Mutating a minibinder against a Bacillaceae cysteine-rich CPCC domain-containing protein

The surface this binder covered on its target, a cysteine-rich CPCC domain-containing protein from Bacillaceae, was made largely of loops. It combined many acidic side chains with a pair of arginines and a patch of aromatic and leucine residues.

Target sequence: MECSCKKTMHILLEADFTDPVWCANCRENLDLDDFPVSAALKQRIESWAEGYGKWLDWERDKLKPDAVKVEEDFNNEGRLLSDAVQQDLHDFTITFRPSRLSSLYM

The 84-residue minibinder met that surface with its second, third and fourth helices.

Starting design: SSPEVMARVEELRKMLKELDDMVKAGASDLDLYLKYRATRKHVVMFGDEHPEEARQLIITLFQIGKKLADLRETFKVLRKIVKQ

Co-folded model of the target and the binder:
């Protein structure tokens, strides 16, 4: 095991094109299936993560119209999901990291 | 930016180019997973310390990530295998 901090566990909820859970210390991608969160919450997180980046025109490398508002709504939902994960995982620290794709393009 | 920081930018740009070349060449899913995992870790950690210098690196990382999005479930399986 590379990172013993997994037992004290500071977990990032951060959207990507992969699973959106990461170790805060070593930044390795974690498996949401390894955590005692409800199946319903796991499904909500997976559905949320599938929306990542849809406010960008990836072919043209540009923001779509309303990208800032769409990203804000995406992040608001992510924050609610992070709070829900924290409620289920009492012994962990869950940190939400918002998407900043729109600001990178501005 | 210090020469040390700018040298790191070049190292990360090379890692990103290598990853993108692997995608274009149709590298195996395992090779793509391992390279993406390492590249993302280094780019994101650098960006936390040097957000302005990392701006284009992060954009490039996410553009490559979009190309790999269809492999999301495969990467989940590979992550379990590699951890063993």
């Amino acid at each position: 095991m590379e990172c013993s901090c997994k037992k004290t566990m500071h977990i990032l909820l951060e959207a990507d094109f992969t699973d959106p859970v990461w170790c805060a210390n070593c930044r390795e991608n974690l498996d949401l299936d390894d955590f005692p969160v409800s199946a319903a919450l796991k499904q909500r997180i997976e559905s949320w993560a599938e929306g990542y980046g849809k406010w960008l025109d990836w072919e043209r490398d540009k923001l779509k119209p309303d990208a800032v508002k769409v990203e804000e709504d995406f992040n608001n939902e992510g924050r609610l999901l992070s709070d829900a994960v924290q409620q289920d995982l009492h012994d962990f620290t869950i940190t939400f990291r918002p998407s900043r794709l729109s600001s990178l393009y501005m | 930016s210090s020469p040390e920081v700018m040298a790191r930018v070049e190292e990360l740009r090379k890692m990103l180019k290598e990853l993108d070349d692997m995608v274009k060449a149709g590298a195996s899913d395992l090779d793509l997973y391992l390279k993406y995992r390492a590249t993302r870790k280094h780019v994101v950690m650098f960006g936390d310390e040097h957000p302005e210098e990392a701006r284009q690196l992060i954009i490039t990382l996410f553009q490559i990530g979009k190309k790999l999005a269809d492999l999301r479930e495969t990467f989940k399986v590979l992550r379990k295998i590699v951890k063993q």

All structures and binding changes here were computed from predicted interfaces, and none was measured. Each trial added mutations to the baseline, meaning the best design up to that point. Mutated residues always belong to the binder, and their contact partners to the target.

1. Arg72 to His and Lys83 to Arg both altered helix 4, where Arg72 had rested against target Thr18 and Lys83 had formed a salt bridge with target Asp34. Versus the baseline, the variant was predicted to bind about equally well. Both contacts survived, which probably explained the tie. Arg83 also reached target Glu2 and binder Arg37 met target Met1, without evident benefit, so the starting design stayed the baseline.

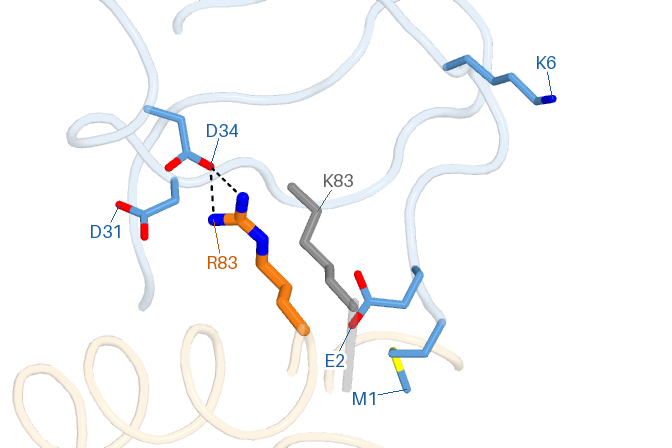
Lys83 to Arg, with the old side chain in gray, the new one in orange and target residues including Glu2 and Asp34 in blue. These views use one predicted model apiece and draw its polar contacts as dashes; only those that persist from model to model count as bonds in the text.

2. Arg40 to Met in helix 2 was paired with Gln63 to Asn in helix 3. Arg40 had bridged target Glu14 and Asp16 while lying against Trp22, and Gln63 had hydrogen-bonded to target Asp61. The prediction was a large regression from the baseline. Met40 touched Trp22 and Asn29, while Asn63 bonded to Tyr105 instead. Leaving two carboxylates without their positive partner was a likely cost, though neither mutation was tested alone.

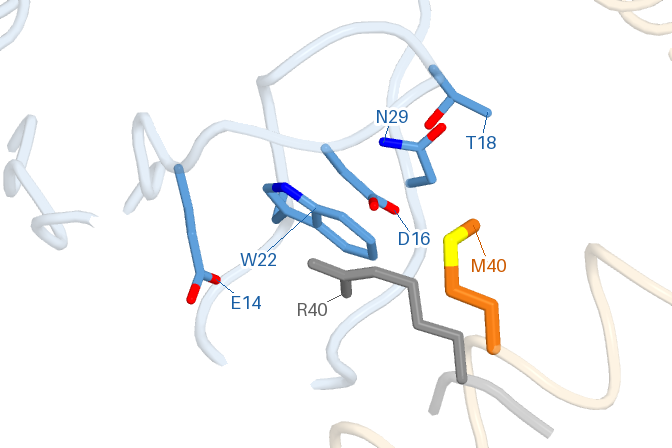
Arg40 to Met, shown with target Glu14, Asp16, Trp22 and Asn29.

3. Arg37 to Lys and Asp48 to Asn changed helix 2, where Arg37 had paired with target Glu28, and Asp48 with target Arg27 and Arg97. The computed verdict was greatly reduced binding. Both replacements only grazed those partners. Asparagine has roughly aspartate's shape without its charge, so it plausibly could not hold the arginines, although Lys37 may have contributed too.

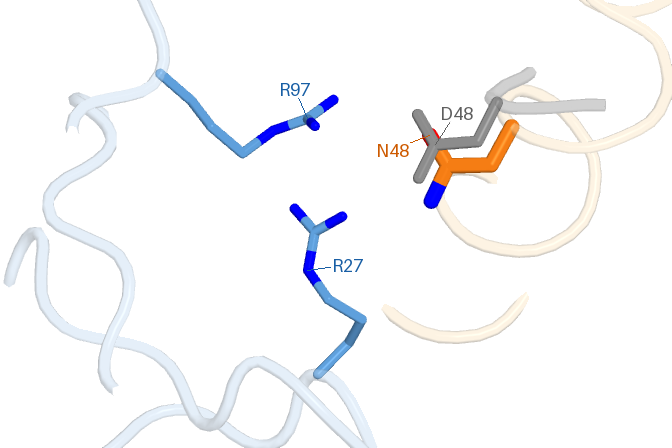
Asp48 to Asn, shown with target Arg27 and Arg97.

4. Tyr36 to Lys in helix 2 came with Phe62 to Ala in helix 3. Tyr36 had hydrogen-bonded to target Asp16, and Phe62 had sat against target Trp58 and Leu101. Modelled engagement of the target fell far below the baseline. No reliable bound arrangement emerged, so there were no contacts to explain the drop or assign it to either mutation.

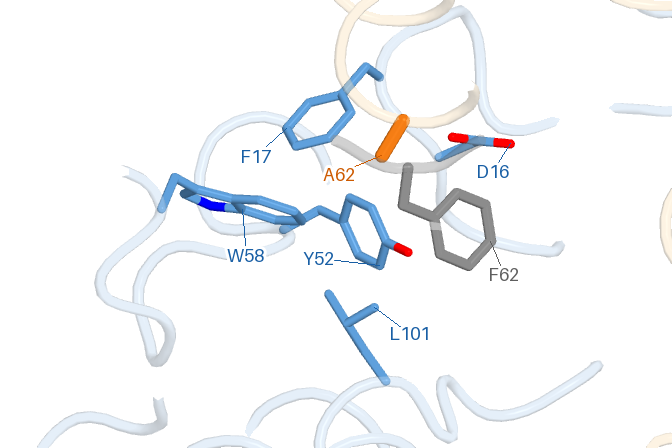
Phe62 to Ala, shown with target Phe17, Tyr52, Trp58 and Leu101.

5. Tyr36 to Glu and Phe62 to Pro replaced the same partners of target Asp16, Trp58 and Leu101. Predicted binding came out much weaker than for the baseline. Pro62 still touched Trp58, but Glu36 found no stable partner, and the binder shifted, losing helix 2 contacts with target Arg27 and Glu28. Glutamate may have been repelled by Asp16, and proline may have distorted helix 3.

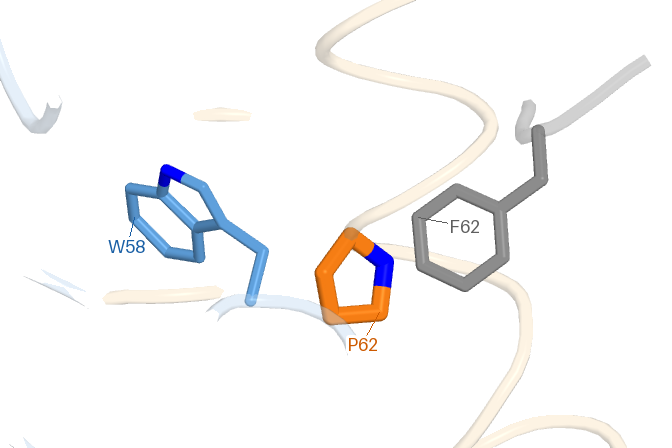
Phe62 to Pro beside target Trp58, with the old binder overlaid on the new pose.

6. Arg40 to Val, Arg55 to Ala and Arg72 to Glu spanned all three contacting helices. Arg40 had engaged target Glu14, Asp16 and Trp22, Arg55 had touched Leu104 and bonded to its backbone, and Arg72 had met Thr18. Carrying these mutations, the binder was expected to bind far worse than the baseline. It could not be placed with confidence, perhaps because so much positive charge had been removed opposite an acidic surface.

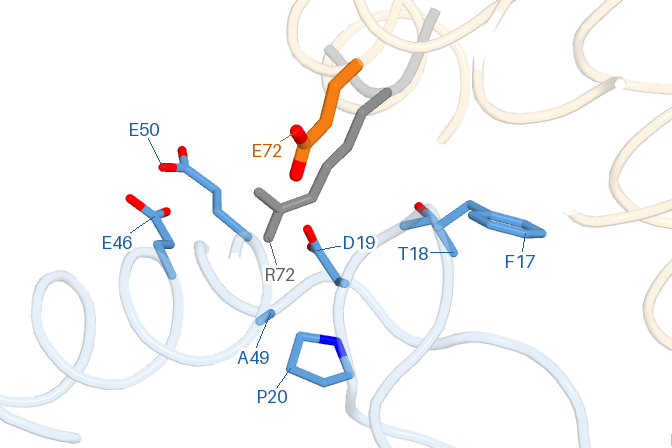
Arg72 to Glu, shown with target Thr18, Asp19, Glu46 and Glu50.

7. Arg40 to Ile, Ile59 to Ala and Arg79 to Val were combined. Arg40 had bridged target Glu14 and Asp16, Ile59 had leaned on Leu104 and Tyr105, and Arg79 had engaged Asp19, Asn29 and Leu30. Versus the baseline, modelled binding was far worse. With no dependable complex to inspect, the loss of salt bridges and nonpolar packing together was only a plausible explanation.

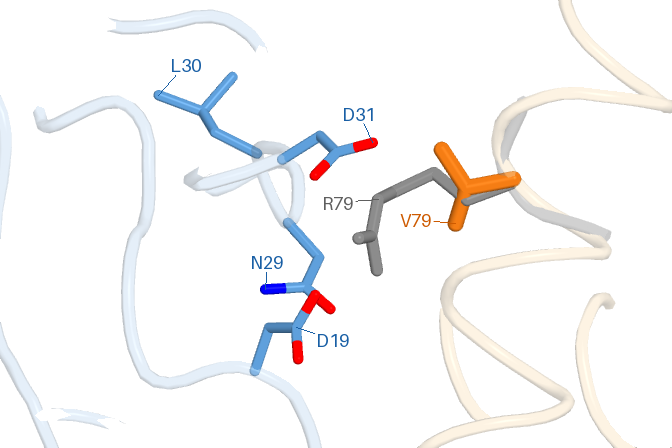
Arg79 to Val, overlaid on the earlier pose near target Asp19, Asn29, Leu30 and Asp31.

8. Tyr36 to Gln and Asp48 to Glu were joined by Phe75 to Trp in helix 4. Tyr36 had bonded to target Asp16, Asp48 had bridged Arg27 and Arg97, and Phe75 had only brushed Thr18. The result was a predicted improvement, and this became the baseline. Gln36 had no consistent partner, Glu48 kept both bridges, and Trp75 settled against Thr18, while binder Arg79 lost its packing against target Asn29. The larger indole ring may have filled a gap, but its contribution was not isolated.

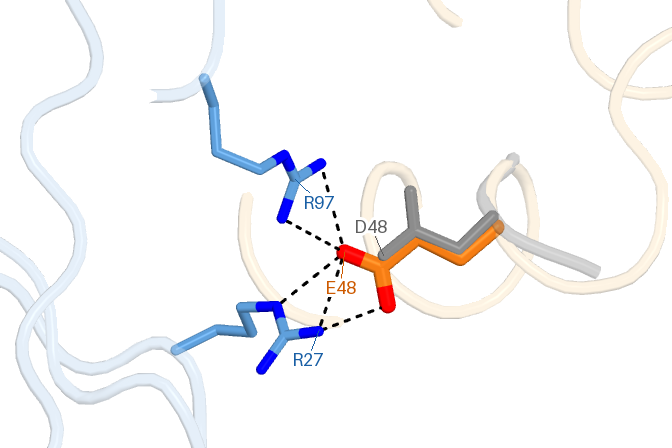
Asp48 to Glu, shown with target Arg27 and Arg97.

9. Arg37 to Val was paired with Val82 to Ile in helix 4. Arg37 had lain against target Glu28 in a salt bridge, whereas Val82 had scarcely reached target Met1. The verdict was sharply reduced predicted binding. No trustworthy pose was found. Val37 seemed the likelier cause, since a short, uncharged side chain cannot form that bridge and valine is also less suited to a helix.

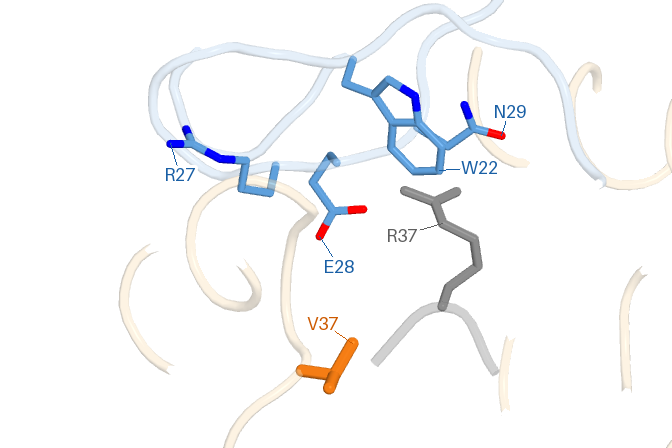
Arg37 to Val, overlaid on the earlier pose near target Trp22, Arg27, Glu28 and Asn29.

10. Glu48 to Asp, a return to the starting residue, came with Arg72 to Lys. Glu48 had bridged target Arg27 and Arg97, while Arg72 in this baseline had touched Thr18, bonded to its backbone and paired with Asp19. Computed target engagement improved, and both mutations were carried forward. Asp48 held the same bridges, and Lys72 kept only the packing against Thr18, so the contacts did not explain the gain.

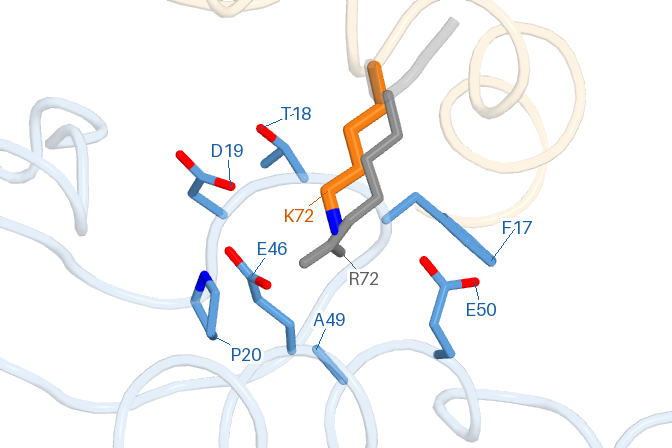
Arg72 to Lys, shown with target Phe17, Thr18, Asp19 and Glu46.

11. Arg37 to Lys and Arg55 to Val came next. Arg37 had paired with target Glu28, and Arg55 had rested on Leu104 and bonded to the backbones of Leu104 and Met106. Predicted binding came out weaker than for the baseline. Lys37 kept the salt bridge and Val55 still touched Leu104, but the backbone bonds disappeared, as did binder Phe62's contact with Leu104. Lysine may have been an imperfect substitute, or branched valine may have disturbed helix 3 packing.

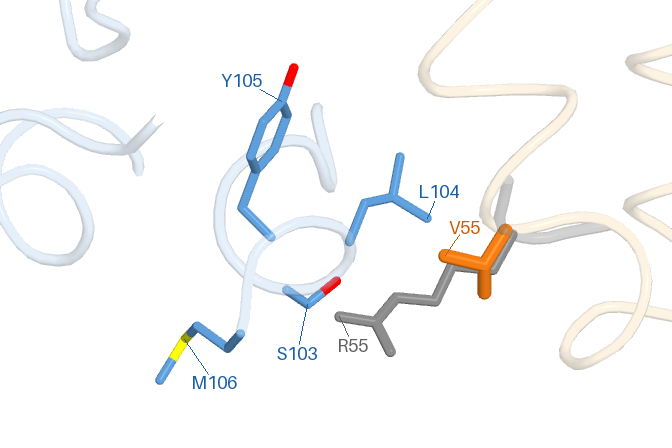
Arg55 to Val, shown with target Ser103, Leu104, Tyr105 and Met106.

12. Lys66 to His in helix 3 accompanied Lys83 to Arg. Lys66 had lain against target Phe17 and Trp58, and Lys83 had bridged to Asp34. Carrying both, the binder was predicted to bind much like the baseline, which was retained. His66 met the same aromatic rings, suggesting that packing mattered more than charge there. Arg83 switched to target Glu28 and the Glu2 backbone, and binder Lys41 gained a bond to the backbone of target Cys26.

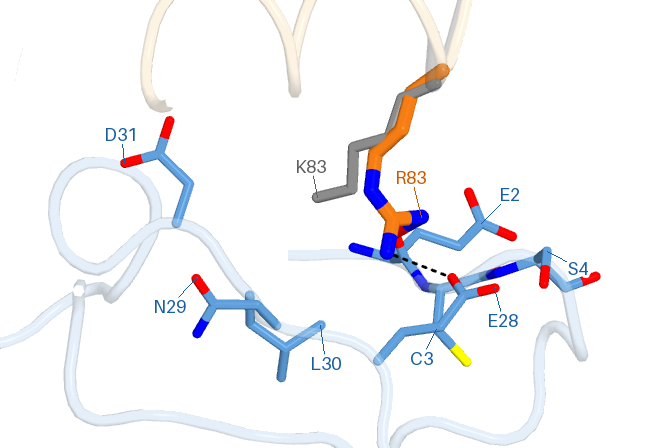
Lys83 to Arg, shown with target Glu2, Glu28, Asn29 and Asp31.

13. Lys72 to Ile and Lys83 to Arg altered the helix 4 partners of target Thr18 and Asp34, respectively. Versus the baseline, the variant was modelled as binding worse. Ile72 touched both Phe17 and Thr18, but Arg83 made no salt bridge and only skimmed the target. Since Arg83 had appeared in two ties, losing the charge at position 72 was the more likely cause, though this remained an inference.

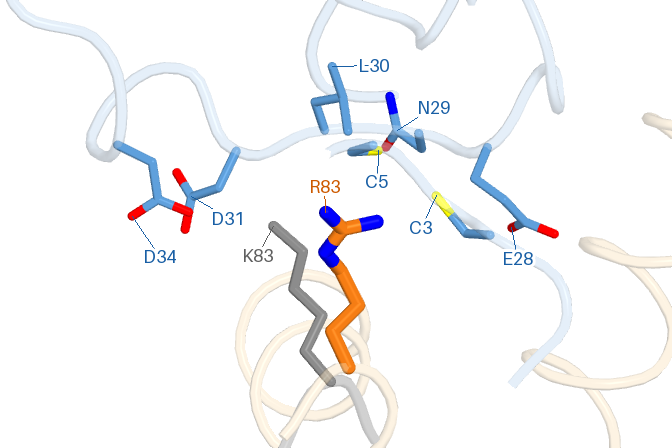
Lys83 to Arg, shown with target Asn29, Leu30, Asp31 and Asp34.

14. Ile58 to Leu and Phe62 to Ala reshaped the nonpolar face of helix 3. Ile58 had contacted target Leu104, and Phe62 had contacted Trp58, Leu101 and Leu104. The pair gave a computed improvement and entered the baseline. Leu58 stayed on Leu104, while Ala62 touched only Trp58, so added contacts were not the explanation. Both new residues favor helices, and less bulk may have eased the fit. In hindsight, trial 4's drop probably reflected Lys36 or the different surrounding sequence.

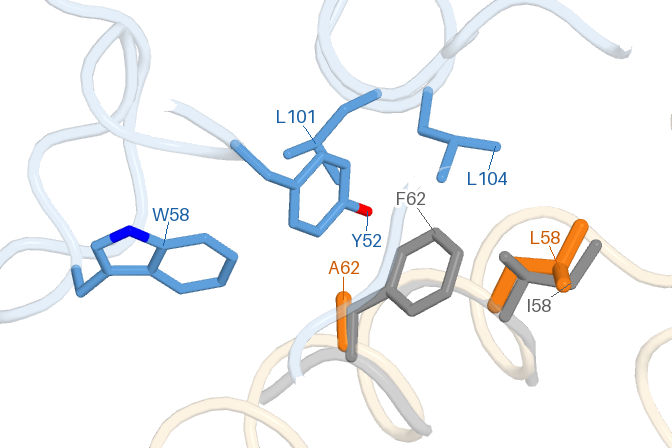
Phe62 to Ala and Ile58 to Leu, shown with target Tyr52, Trp58, Leu101 and Leu104.

15. Arg40 to Tyr was combined with Lys66 to Leu. Arg40 had engaged target Glu14, Asp16 and Trp22, and Lys66 had rested on Phe17 and Trp58. Predicted engagement was greatly reduced relative to the baseline. Both replacements kept their aromatic neighbors, and binder Lys72 gained a bridge to target Asp19, but position 40's salt bridges were gone. As in trial 2, packing against Trp22 apparently could not replace the charge.

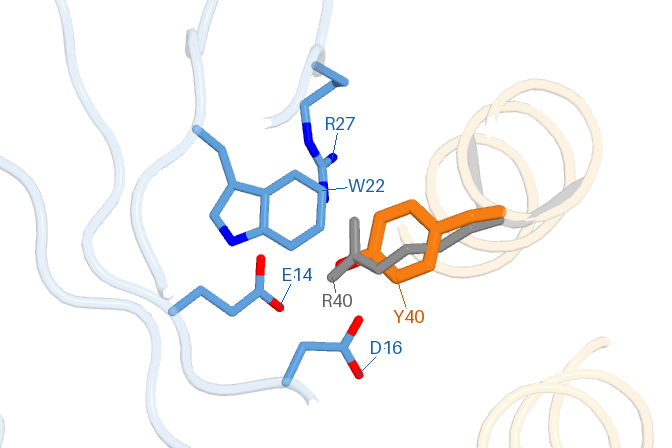
Arg40 to Tyr, shown with target Glu14, Asp16, Trp22 and Arg27.

16. Met45 to Glu in helix 2 came with Arg55 to Ala and Ile59 to Leu in helix 3. Met45 had touched target Arg27, Arg55 had held Leu104 and its backbone, and Ile59 had met Leu104 and Tyr105. Computed binding came out about equal, so the baseline stood. Glu45 and Leu59 preserved the packing, Ala55 hardly reached Leu104, and binder Lys41 picked up target Arg27. Arg55's backbone bond thus seemed dispensable, unless the other mutations compensated.

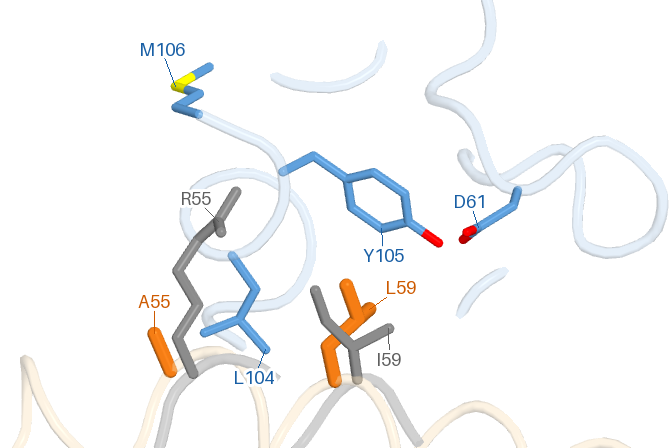
Ile59 to Leu and Arg55 to Ala, shown with target Asp61, Leu104, Tyr105 and Met106.

17. Arg40 to Ile and Arg55 to Val replaced one arginine lying among target Glu14, Asp16 and Trp22 and another holding Leu104. Carrying these, the binder was expected to bind far worse than the baseline. Its placement on the target was unresolved. Val55 had accompanied a milder decline in trial 11, so losing Arg40 was probably the larger cost.

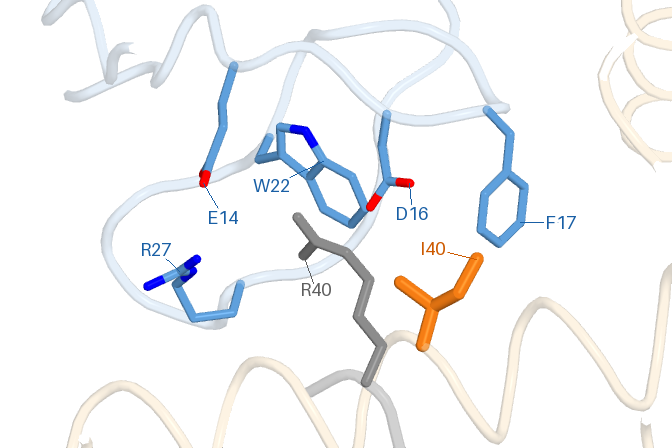
Arg40 to Ile, shown with target Glu14, Asp16, Phe17 and Trp22.

The best design overall came from trial 14. It differed from the start by Tyr36 to Gln, Ile58 to Leu, Phe62 to Ala, Arg72 to Lys and Phe75 to Trp. Its predicted binding was far better than the start's, and its interface was modelled with confidence.

Final design: SSPEVMARVEELRKMLKELDDMVKAGASDLDLYLKQRATRKHVVMFGDEHPEEARQLLITLAQIGKKLADLKETWKVLRKIVKQ

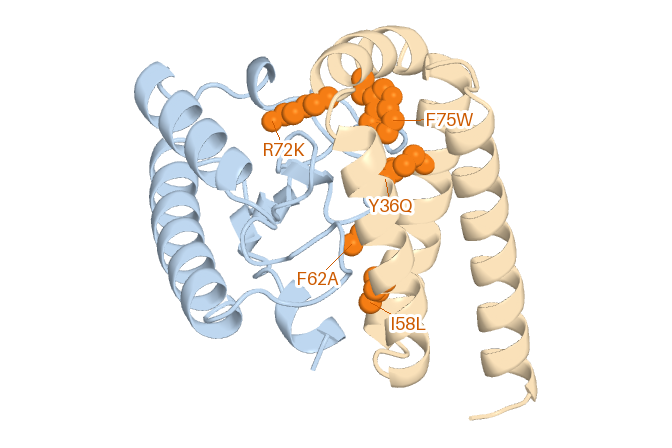
The final complex, with the target in pale blue, the binder in pale orange and side chains that differ from the start as orange spheres.

On binder helix 2, the predictions favored matched charges: Arg40 for target Glu14 and Asp16, Arg37 for Glu28, and an acidic residue at 48 for Arg27 and Arg97. Every variant lacking Arg40 fared far worse, although each carried other mutations too.

On helix 3, they favored modest nonpolar side chains, with Leu58, Ile or Leu at 59, and Ala62 facing target Leu104, Tyr105 and Trp58. Lys or His at 66 suited target Phe17 and Trp58. On helix 4, the preferred design placed Lys72 and Trp75 near target Thr18, while Lys76, Arg79 and Lys80 paired with the acidic group of Asp19, Asp31 and Asp33, though those bridges were never tested individually.

The predictions argued against variants that neutralized binder positions 37, 40 or 48, removed the positive charge at 72, placed a charge at 36, or put proline at 62 or valine at 55. Because mutations always came in groups, these preferences were best supported in the combinations tried.